Student: The target is 2,3,4,5-tetrahydropyridine-2,6-dicarboxylate N-acetyltransferase, with this sequence: MMLSFSGKMPRDEGAVFVAANATVLGDVTLGRGVNIWYGAVLRADEGALILGENSNVQDNAVLHCDPGGQVVLGKNVTVGHSALVHGCTVGDNSLIGMHATILNHAVVGKNCIIGAGALVPEGMVIPDNSVAVGVPARVIKTIRDDQLAHNIENAKAYVEMGRQHAALGSHAEK

The starting antibody Fv, numbered sequentially along each chain, is: VH: EVQLLESGGGLVQPGGSLRLSCAASGFKFHLSIMSWVRQAPGKGLEWVSAIGAVSGKAYYADSVKGRFTISRDNSKNTLYLQMNSLRAEDTAVYYCAKTGFLHDELDFWGQGTLVTVSS VL: DIQMTQSPSSLSASVGDRVTITCRASQSIDEHLNWYQQKPGKAPKLLIYAATNLQSGVPSRFSGSGSGTDFTLTISSLQPEDFATYYCQQDLEFPYTFGQGTKVEIK

Predicted complex (target, then binder):
């Protein structure tokens, strides 16, 4: 559901899929290839949400920010099932694990993995090419080349799956 | 379900050669680091070799360096170990194992194949 | 190379006993420590990864603790099926190295 708020409407710059039961509200920019999955909530009522090319926001994930803040996702970013991404930046090719929480002013660099269930505290900087896990999150290793390949392949797979799920919606409109 | 199945073991004379294979299924083989681990009769576990998924970079224990070559064929989901210049101390059960995604644990192992180096 | 030393080399215990096995690394490996169980004639099976995480399908009587250089595997109430040899292993860097093993025998 695409919703206007305070005179601002989500901008669709080429998203391939937005689930009918997802909420996308206010100052949201959806880059080319973006796919938004079932039950996801992108609520830009107090700031901006910017999603880079081919990024995916999976089932029941939440993007929000405080007044005047923003969420910025780079290219090929995965936001896993039920993750919470709040007021932060996530660099290109990074994967946010299922149920992970990224708090205000945190910076997740490029080519990172944030493990499932991890908590990245306010203002924490995860350097490029990091694998971070735990509550609170801690960098445990530099990303391996197979892990980075997995992140990129996963983002591509979600774009293709998004196109398939979008075709289901076309059927249902009749 | 992850499955790893080793083959190619047998009896060989010192100085001989064998090639082991490990058929993989149930996971994205082309994105997984693979290892060989061996166990001499009545002894503990010894890591032998690993090969990267994307780079194809190979790593070896000092005890086998220069004699063993690890390789993979991603189109056949198969891991290989070419063993040359075999010695009696290479007698062992050889296991293939995959590395877990997030951490580097050997999370799944095959049943092993026995290599016996004897006159 | 990082050397892993297990203690004891073997032990005997009764069903229901609490069993502890220790593993010491020659240098800090943070939490990069795994535990494996191997029954006679079988492949090793992962029990614990990253020092404290229980692998899926492993009974909750198994637990791991420690970080840095000193690690412990605990079996809270030993069962007849826990007769096996247990290995610790570091995965911080190649070459991966194993402890020499601890054989657990049921009285």
């Amino acid at each position: 559901m695409m919703l206007s708020f305070s005179g601002k409407m989500p901008r669709d710059e080429g998203a391939v899929f937005v689930a009918a039961n997802a909420t996308v509200l206010g100052d949201v920019t959806l880059g080319r290839g973006v796919n938004i999955w079932y039950g996801a909530v992108l609520r830009a009522d107090e700031g901006a949400l910017i999603l880079g090319e081919n990024s995916n926001v999976q089932d029941n994930a939440v993007l929000h920010c405080d007044p005047g803040g923003q969420v910025v996702l780079g290219k090929n970013v995965t936001v896993g099932h039920s993750a919470l991404v709040h007021g932060c930046t996530v660099g290109d090719n990074s994967l946010i694990g299922m149920h992970a929480t990224i708090l205000n002013h945190a910076v997740v660099g490029k080519n990172c993995i944030i493990g499932a269930g991890a908590l990245v505290p306010e203002g924490m900087v995860i350097p490029d090419n990091s694998v971070a896990v735990g509550v609170p999150a801690r960098v445990i290793k530099t990303i391996r080349d197979d892990q980075l390949a997995h992140n990129i392949e996963n983002a591509k797979a979600y774009v293709e799956m998004g196109r398939q799920h979008a075709a289901l919606g076309s059927h249902a409109e009749k | 379900e992850v499955q790893l199945l080793e083959s190619g073991g047998g009896l060989v004379q010192p100085g001989g050669s064998l090639r082991l294979s490990c058929a993989a299924s149930g996971f994205k083989f082309h994105l997984s680091i693979m290892s060989w681990v061996r166990q001499a009769p009545g002894k503990g576990l010894e890591w032998v070799s690993a090969i990267g998924a994307v780079s194809g970079k190979a790593y070896y224990a000092d005890s086998v360096k220069g004699r063993f070559t690890i390789s993979r064929d991603n189109s056949k989901n198969t891991l290989y170990l070419q063993m040359n210049s075999l010695r009696a101390e290479d007698t062992a059960v050889y296991y293939c194992a995959k590395t877990g995604f997030l951490h580097d644990e050997l999370d799944f192992w095959g049943q092993g194949t026995l290599v016996t180096v004897s006159s | 190379d990082i050397q892993m030393t297990q203690s004891p080399s073997s032990l005997s215990a009764s069903v229901g006993d609490r069993v502890t096995i220790t593993c010491r690394a020659s240098q800090s490996i943070d939490e990069h420590l795994n535990w494996y169980q191997q029954k006679p004639g079988k492949a090793p099976k992962l029990l614990i990864y990253a020092a404290t995480n229980l692998q899926s399908g492993v009974p909750s009587r198994f637990s791991g603790s420690g970080s840095g250089t000193d690690f412990t595997l605990t079996i809270s109430s030993l069962q007849p099926e826990d007769f096996a040899t247990y290995y610790c292993q570091q995965d911080l860097e190649f070459p991966y190295t194993f402890g020499q093993g601890t054989k657990v025998e049921i009285k």

How does it sit?

Tutor: Every structure and outcome here is a computed prediction, with nothing measured experimentally. Heavy CDR-H1 and CDR-H2 lie along a target helix that includes Asp145 to Glu153. CDR-H3 reaches from that helix across the target's Arg144 to its neighbouring strands, where the light chain meets target Arg138, Ile140 and Lys141.

Student: The first round changes heavy Asp104 to Glu, in CDR-H3. What happens?

Tutor: The modelled interface deteriorates sharply. Asp104 forms salt bridges with target Lys141 and Arg144, whereas the Glu variant cannot be placed reliably. The charge is the same, so the extra length probably misaligns the carboxylate. The starting design remains the reference, our best so far.

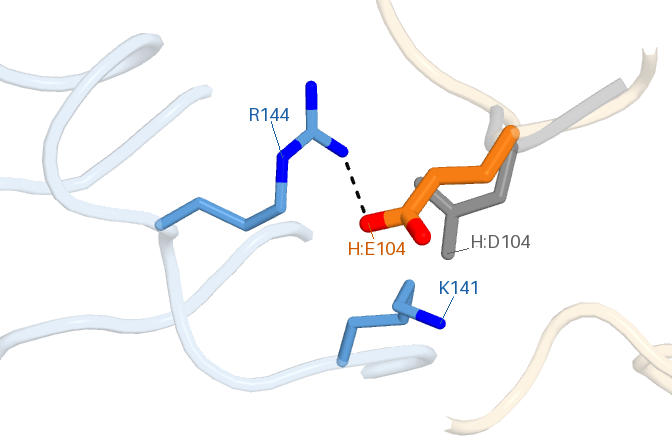
Heavy Asp104 to Glu by target Lys141 and Arg144, with the old side chain gray, the new orange and target residues blue. Dashes in these pictures mark polar contacts in a single prediction; the discussion ignores those that don't recur across predictions.

Student: What about heavy His30 to Tyr, in CDR-H1?

Tutor: It ranks far lower. His30 hydrogen-bonds to target Glu153, and with Tyr the docking becomes uncertain. Tyr can also donate a hydrogen bond, but its hydroxyl may reach too far.

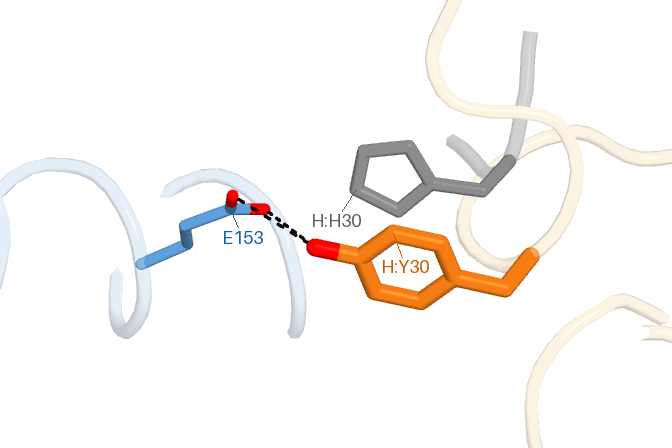
Heavy His30 to Tyr beside target Glu153.

Student: And light Asp91 to Ser, in CDR-L3?

Tutor: That is expected to reduce affinity greatly. Asp91 holds target Lys141 through a salt bridge and a backbone hydrogen bond. The Ser variant has no dependable placement, plausibly because a short, neutral side chain cannot balance the lysine's charge.

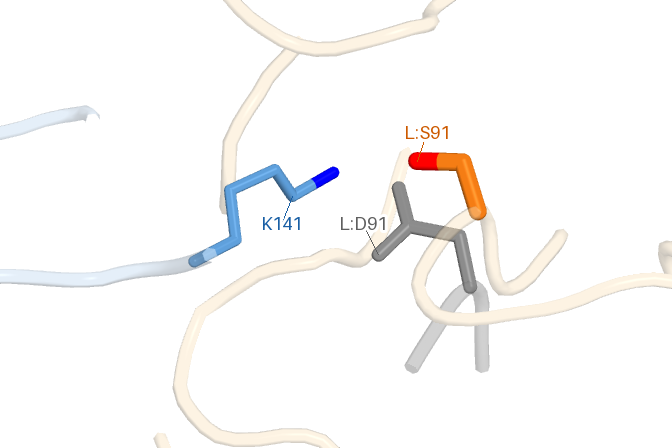
Light Asp91 to Ser beside target Lys141.

Student: How does heavy Val54 to Leu fare, in CDR-H2?

Tutor: It comes out far behind in the prediction. Val54 rests against target Asp145, while Leu leaves the arrangement unresolved. A longer side chain may crowd the start of the helix.

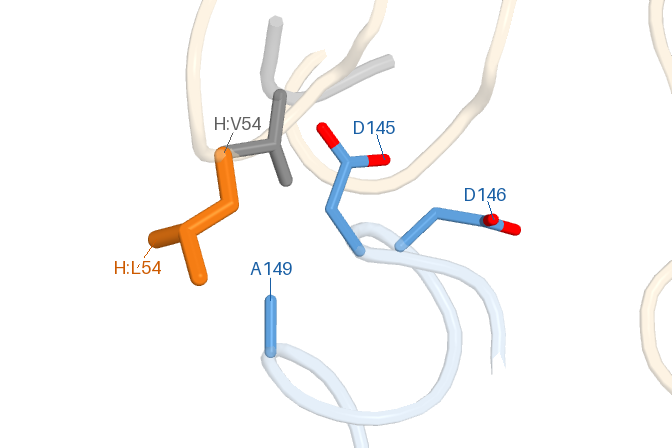
Heavy Val54 to Leu near target Asp145, Asp146 and Ala149.

Student: Next is heavy His103 to Tyr, in CDR-H3.

Tutor: The modelled interface improves, and this becomes the reference. His only grazes target Ile140 and Arg144. Tyr lies against target Val133 and Ile140 and makes a backbone hydrogen bond to Arg144. Its larger ring probably covers that hydrophobic patch better, although light His32 loses its packing against target Ile140 and Lys141, as does heavy Asp104 against Lys141.

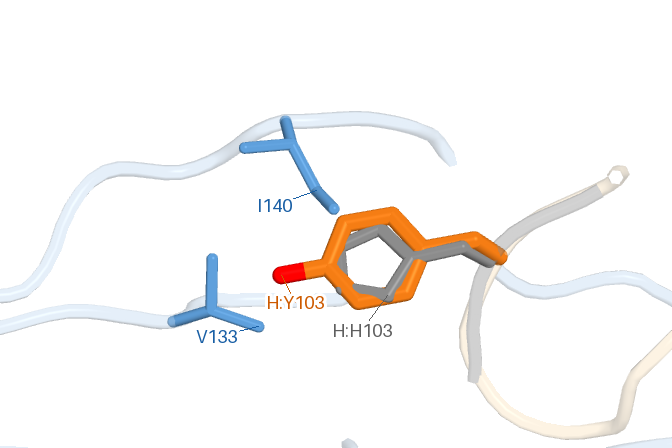
Heavy His103 to Tyr near target Val133 and Ile140.

Student: What does heavy Phe101 to His do in the same loop?

Tutor: The design ranks much lower. Phe101 nestles among target Ile113, Gln147 and His150, with backbone hydrogen bonds to Arg144 and Gln147. With His, no trustworthy complex emerges. A smaller, polar ring probably fills this partly hydrophobic site poorly.

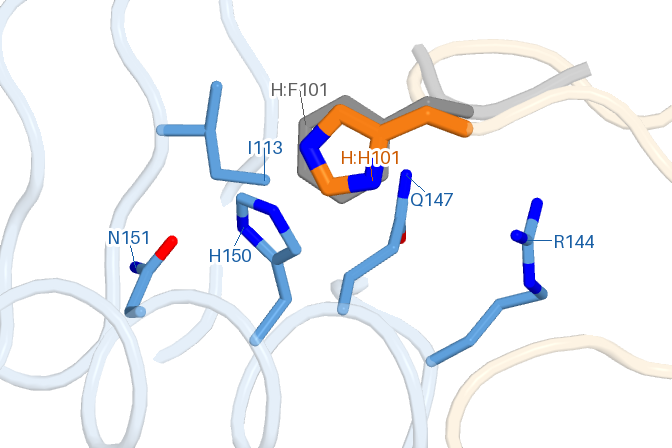
Heavy Phe101 to His among target Ile113, Arg144, Gln147, His150 and Asn151.

Student: And heavy Lys28 to Phe, in CDR-H1?

Tutor: A large reduction in affinity is expected. Lys28 merely brushes target His150, yet with Phe the docking is unreliable. So faint a contact does not explain the loss.

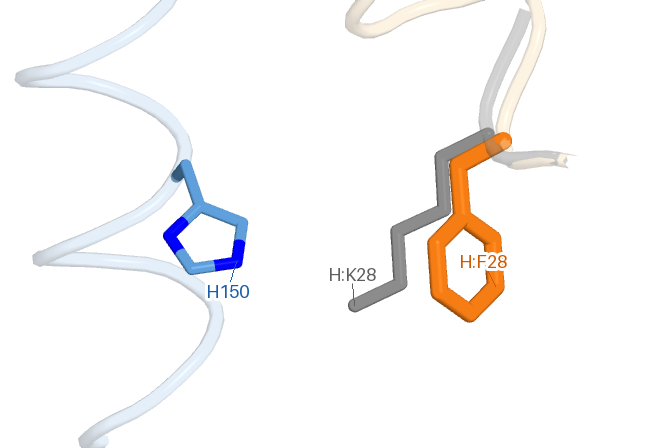
Heavy Lys28 to Phe near target His150, with the variant laid onto the earlier design's pose.

Student: What about heavy Tyr103 to Gly?

Tutor: The modelled interface deteriorates badly. Gly keeps the backbone hydrogen bond to target Arg144 but has no side chain to cover Val133 and Ile140. Heavy Phe101 also loses its hydrogen bond to Arg144 and its packing against Gln147. Heavy Asp104 regains packing against target Lys141 and light Thr52 hydrogen-bonds to target Arg138, without making up the difference. The ring may both bury surface and steady the loop.

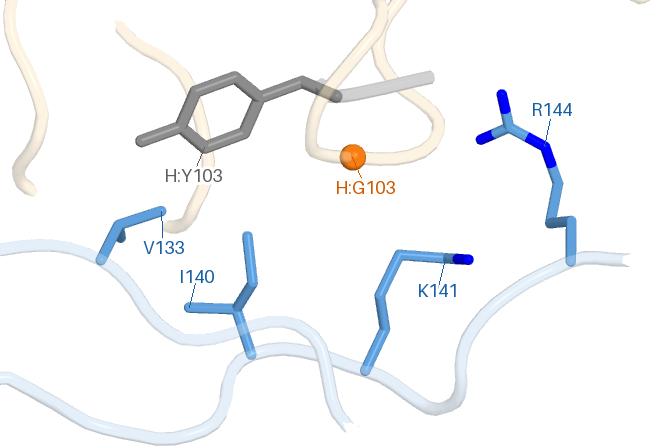
Heavy Tyr103 to Gly near target Val133, Ile140, Lys141 and Arg144.

Student: This round combines heavy Phe101 to Ile with heavy Leu102 to Ala.

Tutor: The pair falls far behind in the prediction. In the reference, Phe101 fills its site while Leu102 touches target Val133 and makes a backbone hydrogen bond to Gln147. The variant's placement is uncertain. Both changes remove hydrophobic bulk, a likely cause, but their shares cannot be separated.

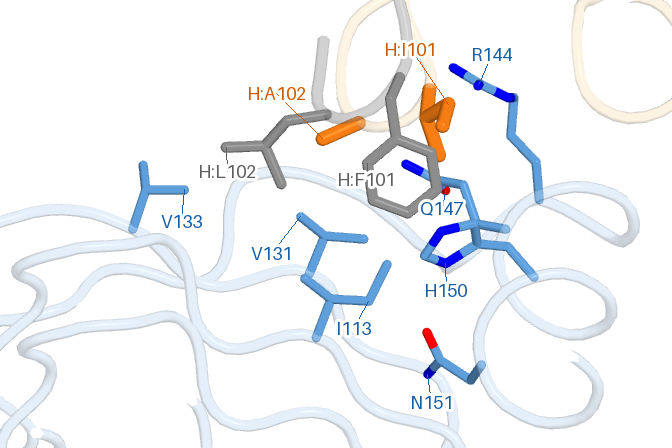
Heavy Phe101 to Ile and Leu102 to Ala, laid onto the earlier design's pose, near target Ile113, Val131, Val133, Arg144, Gln147, His150 and Asn151.

Student: How about heavy Ile33 to Leu, in CDR-H1?

Tutor: This is expected to enhance affinity and joins Tyr103 in the reference. Ile presses against target Arg144 and Asp146, whereas Leu only skims them, and heavy Asp104 recovers its packing against target Lys141. Moving the side chain's branch point might let neighbours settle, but the contacts give no clear explanation.

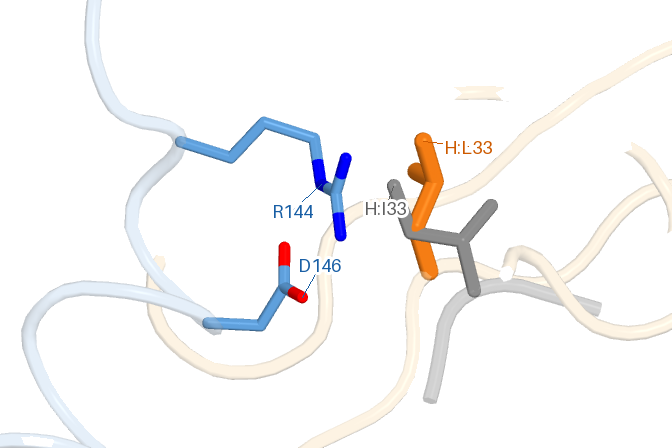
Heavy Ile33 to Leu beside target Arg144 and Asp146.

Student: And light Asn53 to Ser, in CDR-L2?

Tutor: It ranks about level, so the reference stands. Neither residue makes lasting contact with the target, which fits an uneventful exchange of small polar side chains.

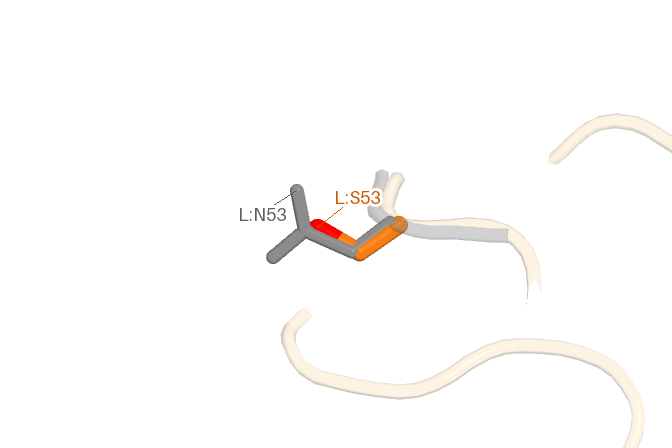
Light Asn53 to Ser, with no target residue close enough to draw.

Student: What comes of heavy Thr99 to Asp, in CDR-H3, together with light His32 to Leu, in CDR-L1?

Tutor: The modelled interface deteriorates markedly. Thr99 grazes target Arg144, but Asp finds no steady partner. His32 lies against target Ile140 and hydrogen-bonds to its backbone; Leu, lacking a polar side chain, rests against Lys141 instead. Heavy Tyr103 loses its backbone hydrogen bond to Arg144. Heavy Leu33 gains packing there, and light Asp91 recovers its bonds to Lys141, absent in the reference. The lost hydrogen bonds may outweigh those gains, though neither change can be blamed alone.

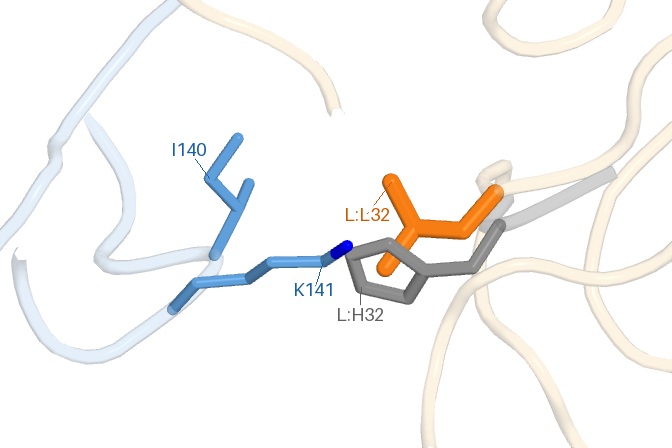
Light His32 to Leu beside target Ile140 and Lys141.

Student: Now heavy Gly52 to Asn, in CDR-H2, with heavy Asp107 to Glu, in CDR-H3?

Tutor: Together they come out ahead in the prediction, and both enter the reference. Gly52 has no steady contact, while Asn packs against target Asp145. Position 107 stays clear of the target with either residue. Filling space beside Asp145 is a plausible reason, but neither change is tested alone.

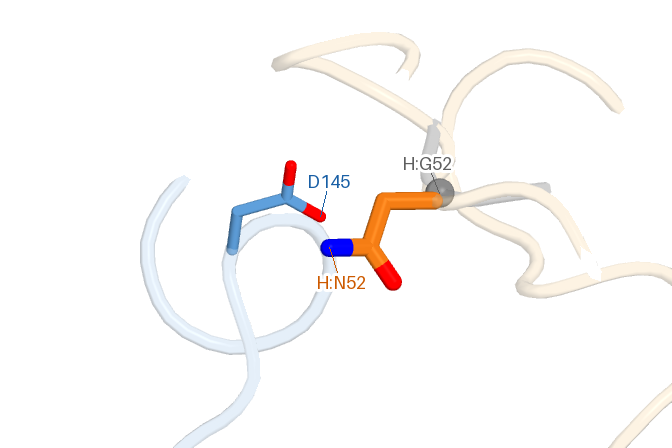
Heavy Gly52 to Asn beside target Asp145.

Student: What about heavy Tyr103 to Phe?

Tutor: Expected affinity is essentially unchanged, and Tyr stays. Both lie against target Ile140 and keep the backbone hydrogen bond to Arg144. Taken with His and Gly, this suggests that a large, mostly nonpolar ring matters and the hydroxyl is dispensable.

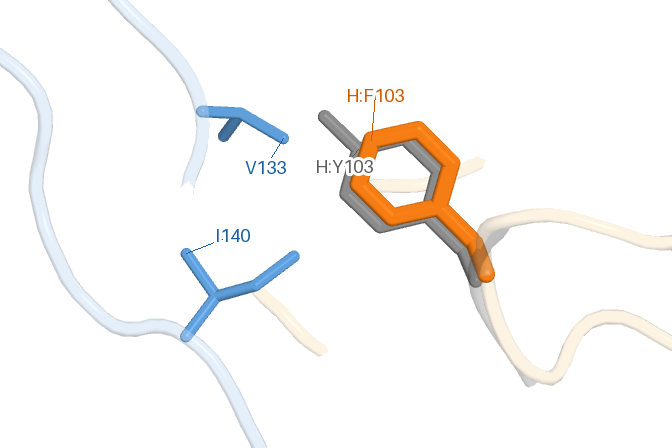
Heavy Tyr103 to Phe near target Val133 and Ile140.

Student: And heavy Ala53 to Tyr, in CDR-H2?

Tutor: It ranks far below the reference. Ala lightly touches target Asp145 and Asp146. Tyr reaches target Ala149, and heavy Asn52 gains a hydrogen bond to Asp146. However, heavy Val54 and Ser55 lose their backbone hydrogen bonds to Asp145, and heavy Phe101 leaves target Ile113. The bulky ring seems to lever the loop out of position.

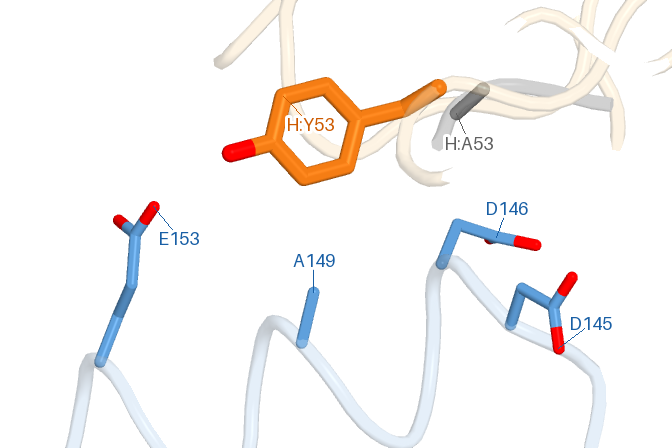
Heavy Ala53 to Tyr near target Asp145, Asp146, Ala149 and Glu153.

Student: How does heavy Ser32 to Thr do, in CDR-H1?

Tutor: It comes out roughly even in the prediction, so Ser stays. Both only brush target Asp146, and the added methyl group apparently has little to engage.

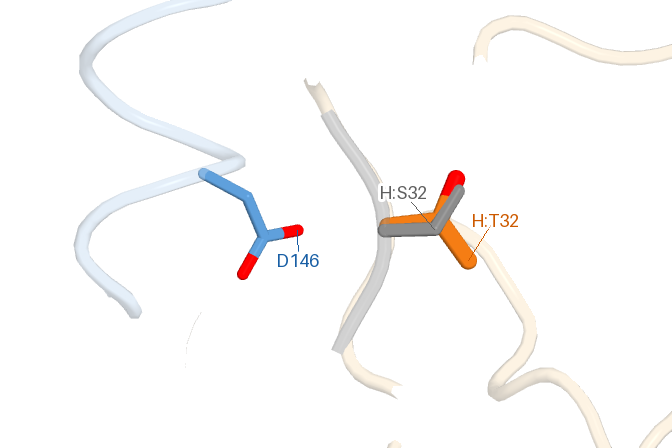
Heavy Ser32 to Thr beside target Asp146.

Student: Which design is best overall?

Tutor: The one carrying heavy Ile33 to Leu, Gly52 to Asn, His103 to Tyr and Asp107 to Glu. It ranks far higher than the start, with a confidently predicted interface. Its sequence is: VH: EVQLLESGGGLVQPGGSLRLSCAASGFKFHLSLMSWVRQAPGKGLEWVSAINAVSGKAYYADSVKGRFTISRDNSKNTLYLQMNSLRAEDTAVYYCAKTGFLYDELEFWGQGTLVTVSS VL: DIQMTQSPSSLSASVGDRVTITCRASQSIDEHLNWYQQKPGKAPKLLIYAATNLQSGVPSRFSGSGSGTDFTLTISSLQPEDFATYYCQQDLEFPYTFGQGTKVEIK

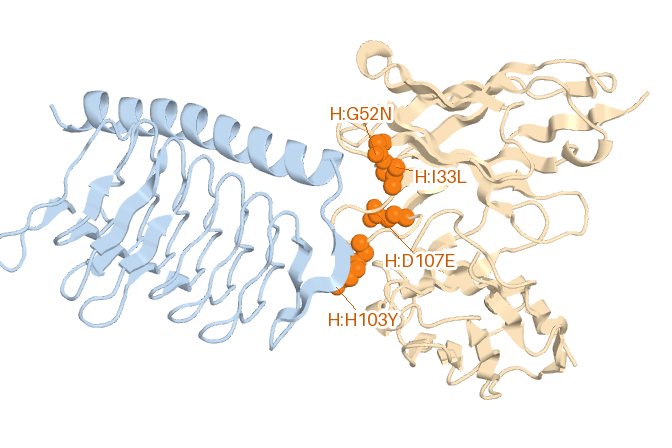
The final complex, target pale blue and binder pale orange, with side chains that differ from the start as orange spheres.

Student: So what does this target want from a binder?

Tutor: The predictions favor a hydrophobic CDR-H3 flanked by well-placed polar groups. Heavy Phe101 fits beside target Ile113, Gln147 and His150, heavy Leu102 covers Val131 and Val133, and Tyr or Phe at heavy 103 covers Ile140. The loop's backbone bonds to target Arg144 and Gln147, while the short acid at heavy 104 pairs with Lys141 and Arg144.

Along the helix, they favor heavy His30 for target Glu153, heavy Leu31 against Ala149 and His150, and heavy Leu33 beside Arg144. Compact heavy Asn52, Ala53, Val54 and Ser55 surround target Asp145. On the light chain, Glu31 pairs with target Arg138 and His32 bonds to Ile140's backbone. Light Asp91 is favored over Ser, although its Lys141 contacts do not persist in the final model.

Conservative changes at heavy 32 and light 53 make little predicted difference. The predictions argue against extra bulk at heavy 30, 53 or 54, Phe at heavy 28, a longer acid at heavy 104, and smaller side chains in the hydrophobic stretch of CDR-H3.